Nanobody variants against a Shewanella cyclic diguanosine monophosphate-binding protein

A phenylalanine on a helix near the C-terminus marks this site on the cyclic diguanosine monophosphate-binding protein from Shewanella. Around it lie aliphatic side chains and a strand whose backbone is available for hydrogen bonding.

Target sequence: MKDKALVIDERRHFSRILFAASASIHQGENQWQTTILDLSLNGALVEEPVRFSHTGEPITLSFTLQGSDIELQMETELVHQRNHQLGLKCNIIDVDSISHLKRIVELNLGDASILNRELALFVEKHHSAD

Starting nanobody: QVQLVESGGGLVQAGGSLKVSCAASGRTSSILIIAWFRQAPGKEREFVSGILMGDITHYADSVKGRFTISRDNTKNTVSLQMDSLKPEDTAVYYCAAALRIRAGRIPESLFDYWGQGTQVTVSS

This is the structural model for those sequences.
């Protein structure tokens, strides 16, 4: 059985929001400023910063939603680097950051309830490349 | 800070049932996961079951179908109903709380807050 299964990857789908925001990324002791291009519970696409140099260490993505003093943080791994963009896959996220993400989803989609299902998918074994 | 106190452990015959409970206090609104781990003598501590914000439940394969985790938000209490108990379930059961989630699994290192444990003994 080597045929491509149409439904194998549907259970790991995460909603992506086109979301432009200033952000920073940290890797070890290095820090860069960047812009988020899209965002989901599973990660983010960001502009590649000037002089970015990947060491293989985790990359922390951070930003603050306008009108809030709470910082959204994701511990990520770099999964692609091309066309002056970095694809960051989220490995760890905390409660404050999830609250921020819910607010972003509600402002953009009018309803954050989809994140409850996506949180279940996030904790299950998954390897979704975006 | 978060404090966790387990209760309800004891001795039960194989095939029987037991309910353990975890009472959380302190900064409970920051908790994303309350989970049960267990440690049998001479073994490493292992994940048993967890409940995520929004009542999403997760179970280790060895207990799926026999154990049920539930939450009572009015009392900040999470309970583990253990049915069809086997001698292999004998362990100290620990309640733990995490303020973070990790993709793909629920590792012990995610949990910063731990209770003292409650003994569950299943006799043959």
């Amino acid at each position: 059985m080597k045929d491509k299964a149409l439904v194998i990857d549907e259970r790991r789908h995460f909603s992506r929001i086109l979301f432009a925001a200033s952000a920073s990324i940290h890797q070890g002791e290095n820090q860069w400023q960047t812009t988020i291009l899209d965002l989901s519970l599973n990660g983010a696409l960001v502009e590649e910063p000037v002089r970015f140099s990947h060491t293989g260490e985790p990359i922390t993505l951070s930003f603050t939603l306008q009108g809030s003093d709470i910082e959204l943080q994701m511990e990520t791994e770099l999964v692609h680097q091309r066309n002056h963009q970095l694809g960051l896959k989220c490995n760890i996220i905390d409660v404050d950051s999830i609250s921020h993400l819910k607010r972003i989803v509600e402002l953009n989609l009018g309803d954050a309830s989809i994140l409850n299902r996506e949180l279940a998918l996030f904790v299950e074994k998954h390897h979704s490349a975006d | 800070q978060v404090q966790l106190v387990e209760s309800g452990g004891g001795l039960v015959q194989a095939g029987g049932s037991l309910k353990v409970s975890c009472a959380a206090s302190g900064r409970t609104s920051s908790i994303l996961i309350i989970a049960w781990f267990r440690q049998a003598p001479g073994k490493e501590r292992e994940f048993v079951s967890g409940i995520l914000m929004g009542d999403i439940t997760h179970y280790a394969d060895s207990v799926k179908g026999r154990f049920t985790i539930s939450r009572d938000n009015t009392k900040n209490t999470v309970s583990l109903q253990m049915d069809s108990l086997k001698p292999e379930d004998t362990a100290v059961y620990y309640c733990a709380a995490a303020l973070r989630i990790r993709a793909g699994r629920i590792p012990e290192s995610l949990f910063d807050y731990w209770g003292q444990g409650t003994q569950v003994t299943v006799s043959s």

All structures and binding effects here are computed, so experiments could show something different. Numbering is sequential along each chain and follows no antibody scheme.

In the starting model, binder CDR3 residues L99, I101, A103 and G104 form backbone hydrogen bonds with target V95, I93, N91 and the phenylalanine, F122, respectively. CDR1 lies against target V95 and I98, and CDR2 against A120 and V123. Every change below is in the binder, and each variant is built on and compared with the best design so far.

1. I56→V + L99→R + A103→V is predicted to weaken binding greatly. Beforehand, binder I56 touches target A120, L99 bonds to the backbone of V95, and A103 rests against N91 and F122. The variant cannot be placed reliably, so its contacts are unknown. A branched valine may crowd position 103, or arginine may be unwelcome near the nonpolar V95, but the effects cannot be separated.

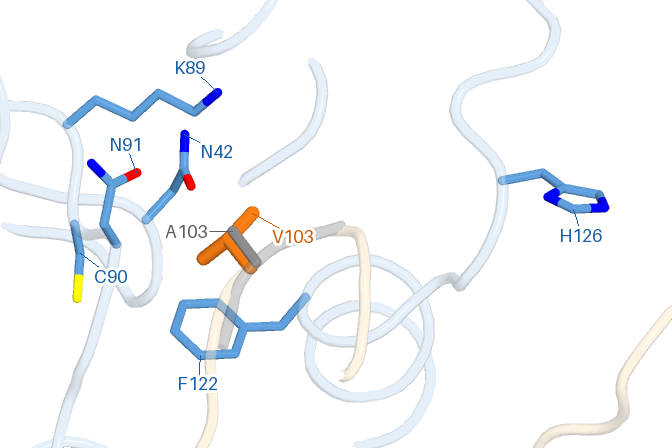
Binder A103→V near target N91 and F122, with the old side chain gray, the new one orange and target residues blue. Only one of the repeated predictions is pictured each time, with dashes for its possible hydrogen bonds; the text counts only contacts that most of the models share.

2. L32→P + I101→P + A103→P has a strongly negative predicted effect. Binder L32 originally leans on target V95 and I98, while I101 and A103 pair with the strand at I93 and N91. No dependable binding geometry emerges afterward. Proline lacks an amide hydrogen and restricts the backbone, so disrupted strand pairing is plausible, though the CDR1 change may contribute.

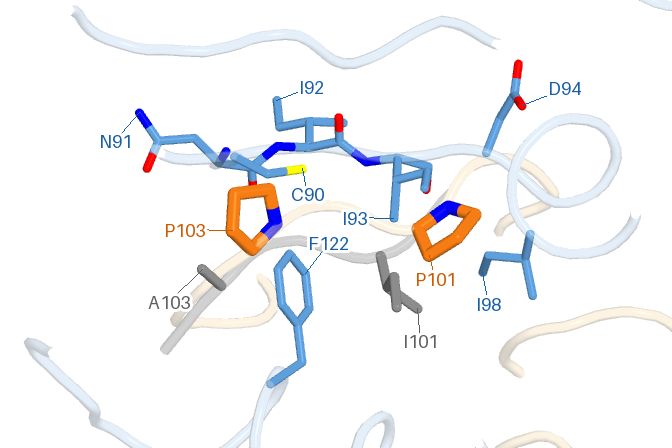
Binder I101→P + A103→P, overlaid on the earlier pose beside target N91, I93 and F122.

3. I101→L is computed to be unfavorable. The binder's isoleucine sits among target I93, I98, F122 and V123. Leucine keeps the backbone bond to I93 but stops packing against that residue, while binder H58 gains contact with target E124. Since the side chains are isomers, moving the branch probably spoils the fit in this setting.

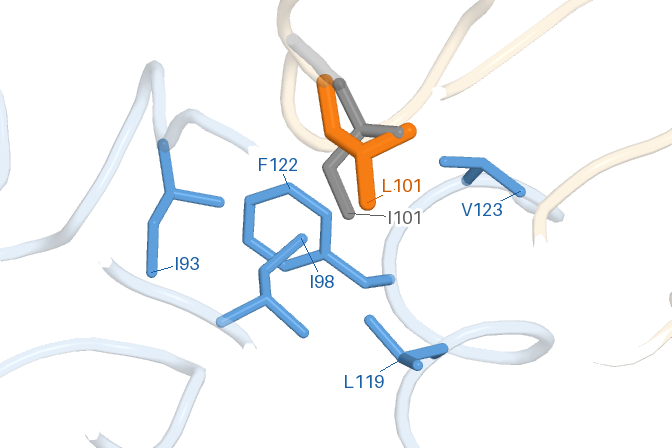
Binder I101→L among target I93, I98, F122 and V123.

4. L32→Y is predicted to be very harmful. Leucine at this CDR1 position meets target V95 and I98, whereas the tyrosine variant has no trustworthy placement. The likely reason is that a large, rigid ring with a polar tip has too little room against this helix.

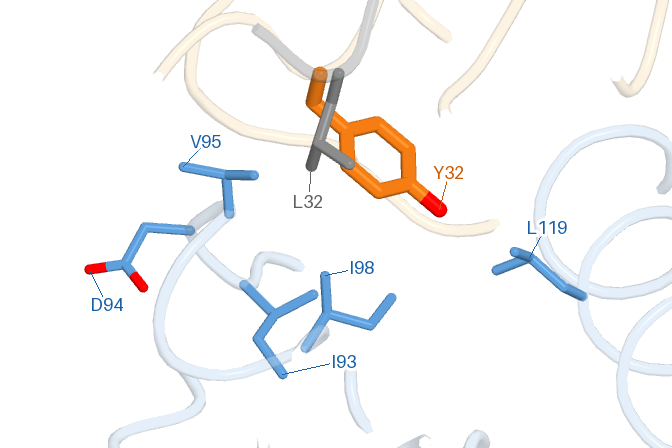
Binder L32→Y beside target V95 and I98.

5. For R105→I, the predicted effect is negative. The CDR3 arginine only grazes target V123, and with isoleucine the backbone forms a hydrogen bond to that residue. This apparent gain does not explain the poorer outcome, and the starting design stays in place.

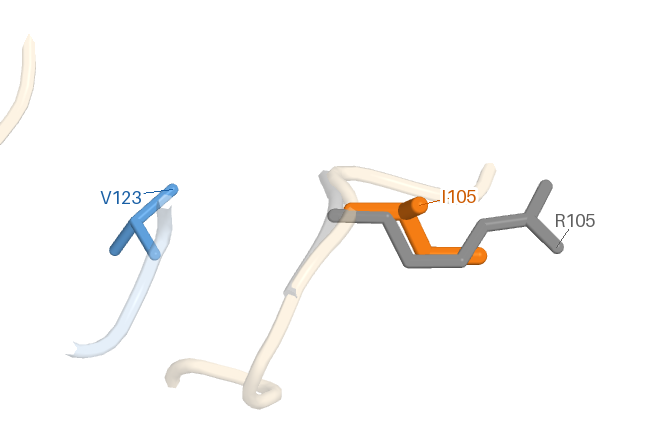
Binder R105→I next to target V123.

6. S30→N + L32→I + L52→E is computed to be highly unfavorable. Binder S30 starts at the fringe of target V95, L32 against V95 and I98, and CDR2's L52 against V123. The new complex is too uncertain to read. Putting a carboxylate against valine could be costly, but either CDR1 change could share the blame.

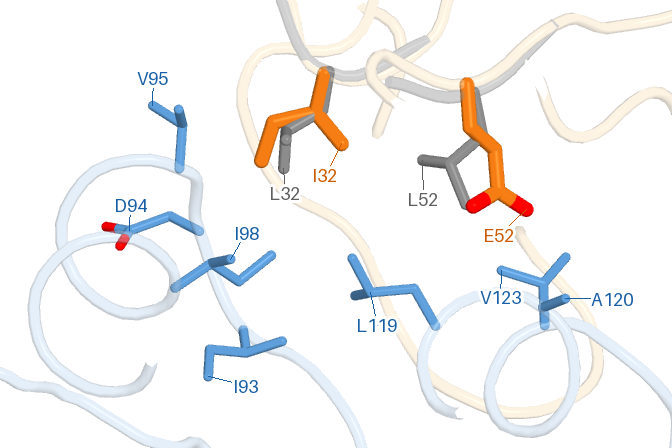
Binder L32→I + L52→E, superimposed on the earlier pose near target V95, I98 and V123.

7. I101→D is predicted to weaken binding sharply. Isoleucine fills the nonpolar space between target I93, I98, F122 and V123, and with aspartate the nanobody finds no convincing position. A short, charged side chain would presumably have to shed water here without finding a compensating partner.

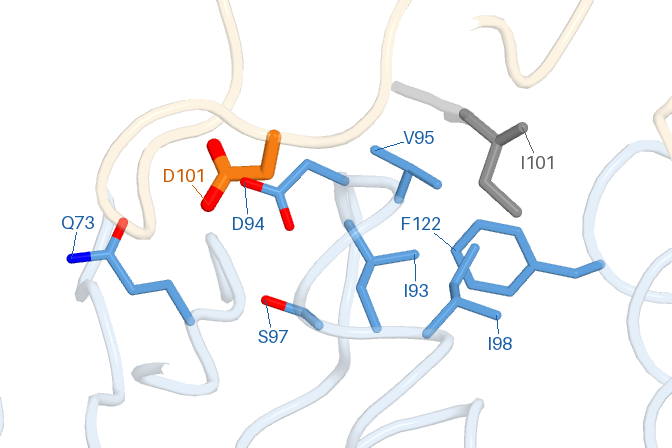
Binder I101→D, laid over the earlier pose with target I93, I98 and F122.

8. L32→A is predicted to strengthen binding, and this variant becomes the best design so far. Alanine gives up leucine's packing on target V95 and I98 and merely brushes V95. However, binder M53 now settles on both residues, and I56 reaches target L119. The smaller side chain seems to make room for CDR2, which agrees with the poor result for tyrosine.

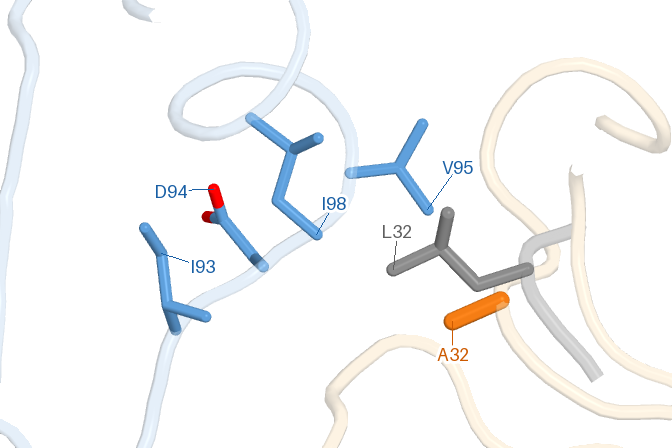
Binder L32→A facing target V95 and I98.

9. R102→W is predicted to be harmful. In the middle of the strand-pairing stretch of CDR3, arginine and tryptophan both lie against target I92. The larger aromatic surface finds no new partner, and the contacts leave the loss unexplained.

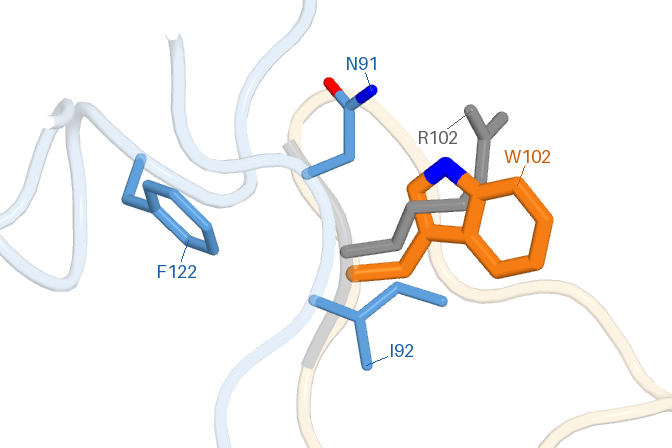
Binder R102→W with target N91, I92 and F122.

10. The predicted effect of I31→L + I101→H + R102→N is strongly negative. Before the changes, binder I31 lightly touches target V95, I101 occupies the hydrophobic patch around F122, and R102 covers I92. No reliable complex follows. A polar histidine at 101 is a reasonable suspect given the aspartate result, but it is not tested alone.

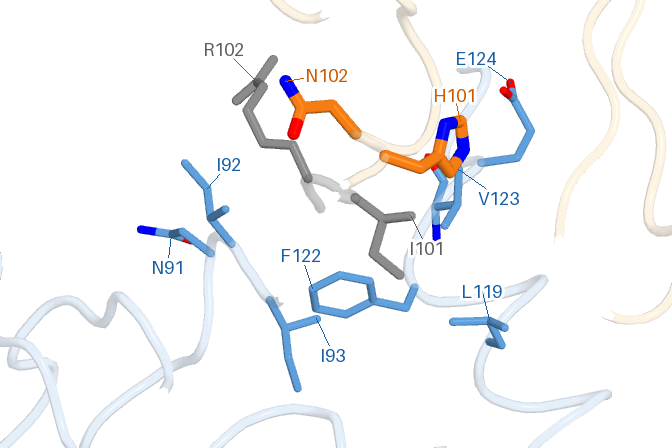
Binder I101→H + R102→N, placed on the earlier pose near target I92, I93 and F122.

11. I56→V is predicted to be harmless, leaving binding about the same. The CDR2 isoleucine touches target L119 and A120, while the shorter valine retains only A120. The L119 contact therefore appears dispensable here, which hints that the other changes caused the loss in variant 1. The best design so far keeps isoleucine.

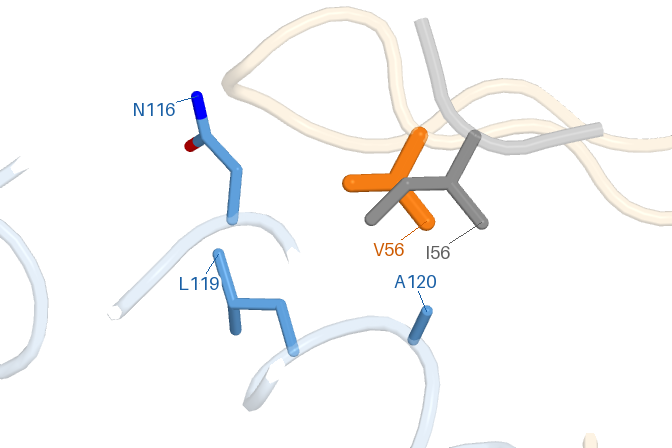
Binder I56→V alongside target N116, L119 and A120.

12. P107→V is computed to be favorable and is carried forward. Neither residue at this CDR3 position has a lasting contact with the target, but binder G104 gains a backbone hydrogen bond with target K125. Removing the proline ring may let the loop settle into a more suitable shape.

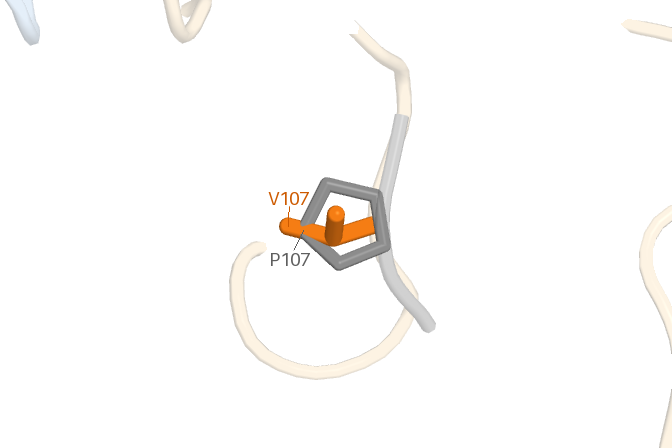
Binder P107→V, with no target residue near enough to show.

13. T57→P + H58→R + I101→L has a positive predicted effect, and all three changes are kept. Binder position 57 has no persistent target contact either way. At 58, histidine's packing on target V123 gives way to arginine's packing and salt bridge with E124. L101 preserves isoleucine's backbone bond to I93 and its contacts with I98, F122 and V123, while binder G104 loses its bond to target K125. The charge pair may drive the gain, but no variant isolates it. Leucine, unfavorable alone in variant 3, may cost less now because isoleucine has already stopped packing on I93.

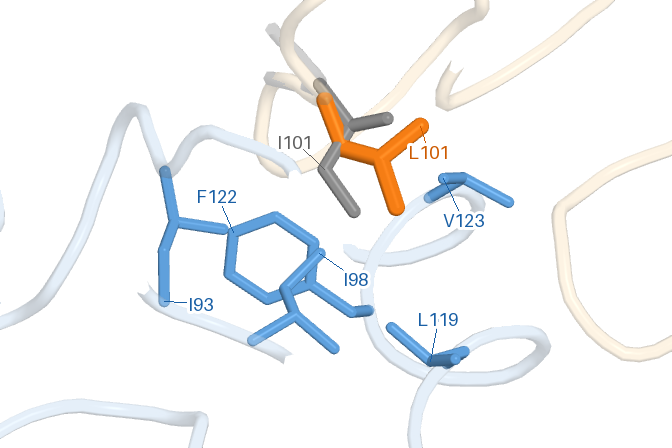
Binder I101→L surrounded by target I93, I98, L119, F122 and V123.

14. R105→K is computed to be roughly neutral and is not kept. By now, binder R105 has a backbone bond to target V123 and a salt bridge with D130. Lysine holds the former and loses the latter, while binder G104 regains its bond to target K125. Either these shifts offset each other or the salt bridge matters little.

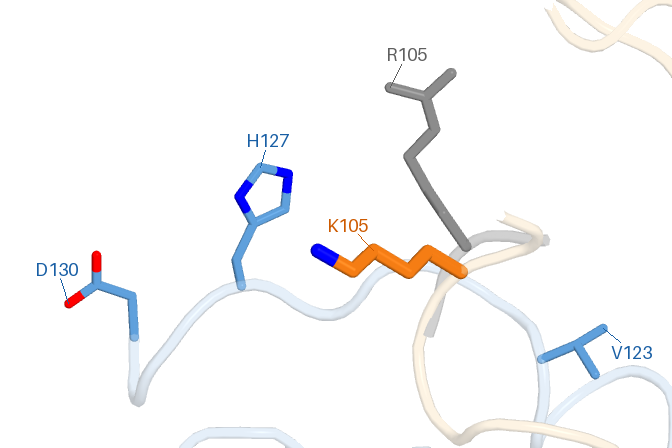
Binder R105→K near target V123, H127 and D130.

15. A103→S is predicted to weaken binding. Serine retains alanine's backbone bond to target N91 and its packing on N91 and F122, and adds a hydrogen bond to K89. Elsewhere, binder F47 meets target H126, and R58 reaches K125 and the backbone of V123. Lost are the salt bridge from binder R58 to E124, the contact of I56 with N116 and the backbone bond from R105 to V123. Accommodating the hydroxyl may shift the interface at a net cost.

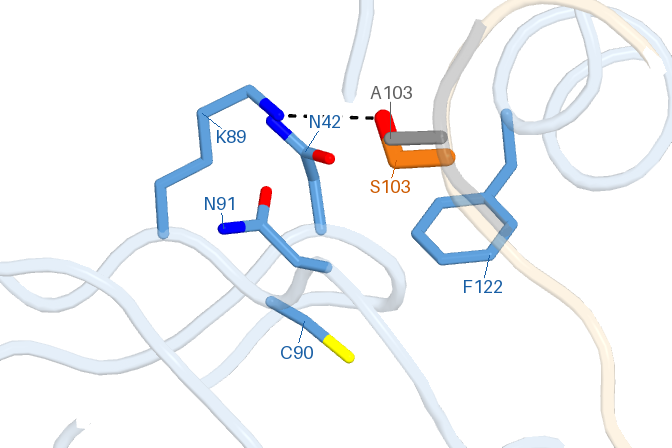
Binder A103→S beside target K89, N91 and F122.

16. L110→G is predicted to be helpful and joins the best design so far. This CDR3 position makes no consistent target contact before or after. Binder L101 loses its packing on target V123, and R105 loses its links to V123 and D130, so the contacts do not account for the gain. Glycine might relieve strain in the loop, but that is conjecture.

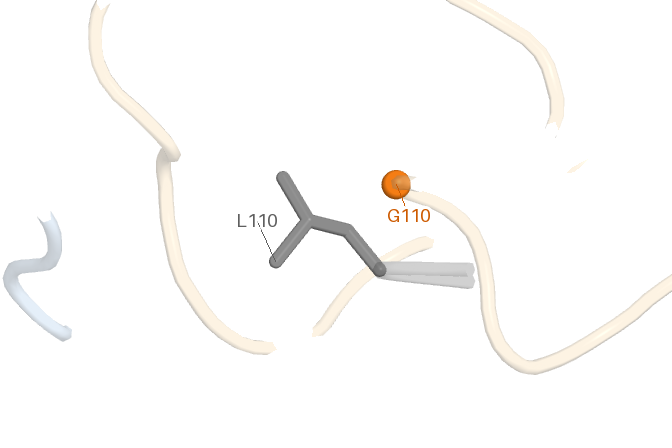
Binder L110→G, with no target residue within drawing range.

17. R100→M has essentially no predicted effect, so arginine stays. Both side chains lie along target I92 and D94, but only arginine forms a salt bridge with E75. The packing of a long side chain seems to be enough at this CDR3 position, with or without the charge.

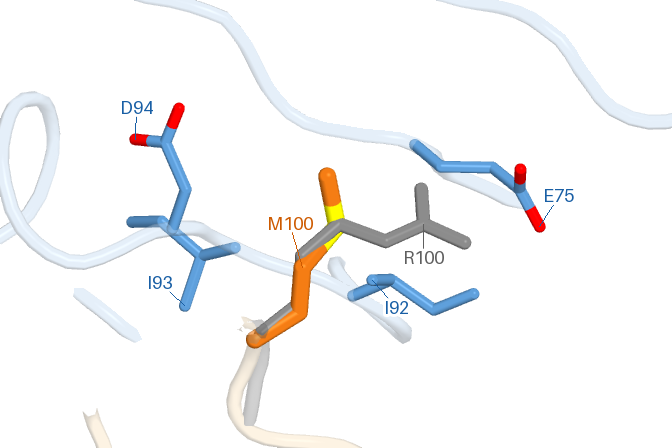
Binder R100→M with target E75, I92 and D94.

The best design overall is variant 16, which carries L32→A + T57→P + H58→R + I101→L + P107→V + L110→G. It is computed to be far more favorable than the starting nanobody, and its interface is modelled with confidence.

Final sequence: QVQLVESGGGLVQAGGSLKVSCAASGRTSSIAIIAWFRQAPGKEREFVSGILMGDIPRYADSVKGRFTISRDNTKNTVSLQMDSLKPEDTAVYYCAAALRLRAGRIVESGFDYWGQGTQVTVSS

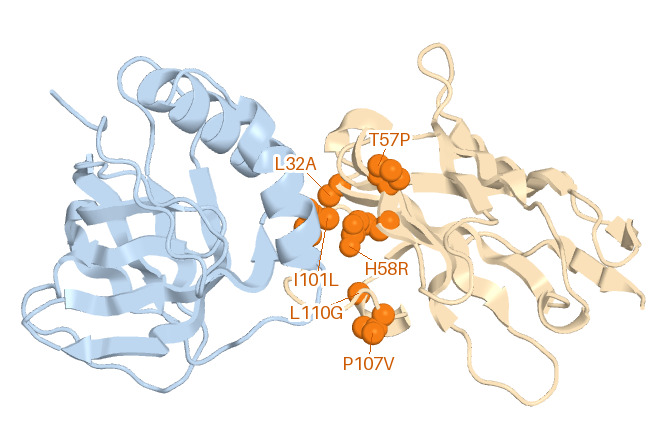
The whole final complex, with the target pale blue, the binder pale orange and side chains that differ from the start as orange spheres.

The predictions favor a CDR3 that pairs with the target's backbone, joining binder 101 to I93, 103 to N91 and 104 to F122. Position 101 suits an aliphatic side chain against target I98 and F122, with the choice of isoleucine or leucine apparently depending on the surrounding design. At 103, alanine is preferred to serine. Binder 100 and 102 both cover target I92: arginine or methionine serves at 100, and arginine does better than tryptophan at 102.

Around that core, the models favor a small residue at binder 32, with M53 covering target V95 and I98. Nonpolar binder L52, I56 and I106 line the helix bearing target L119 and V123, and R58 pairs with target E124, although its separate contribution is untested. Arginine or lysine suits binder 105 better than isoleucine does. Positions without direct contact also matter, with valine favored at 107 and glycine at 110.

The predictions argue against a bulky ring at binder 32 and an acidic side chain at 101. Prolines in the strand-pairing stretch, histidine at 101 and glutamate at 52 also look risky, though that evidence comes only from combined changes.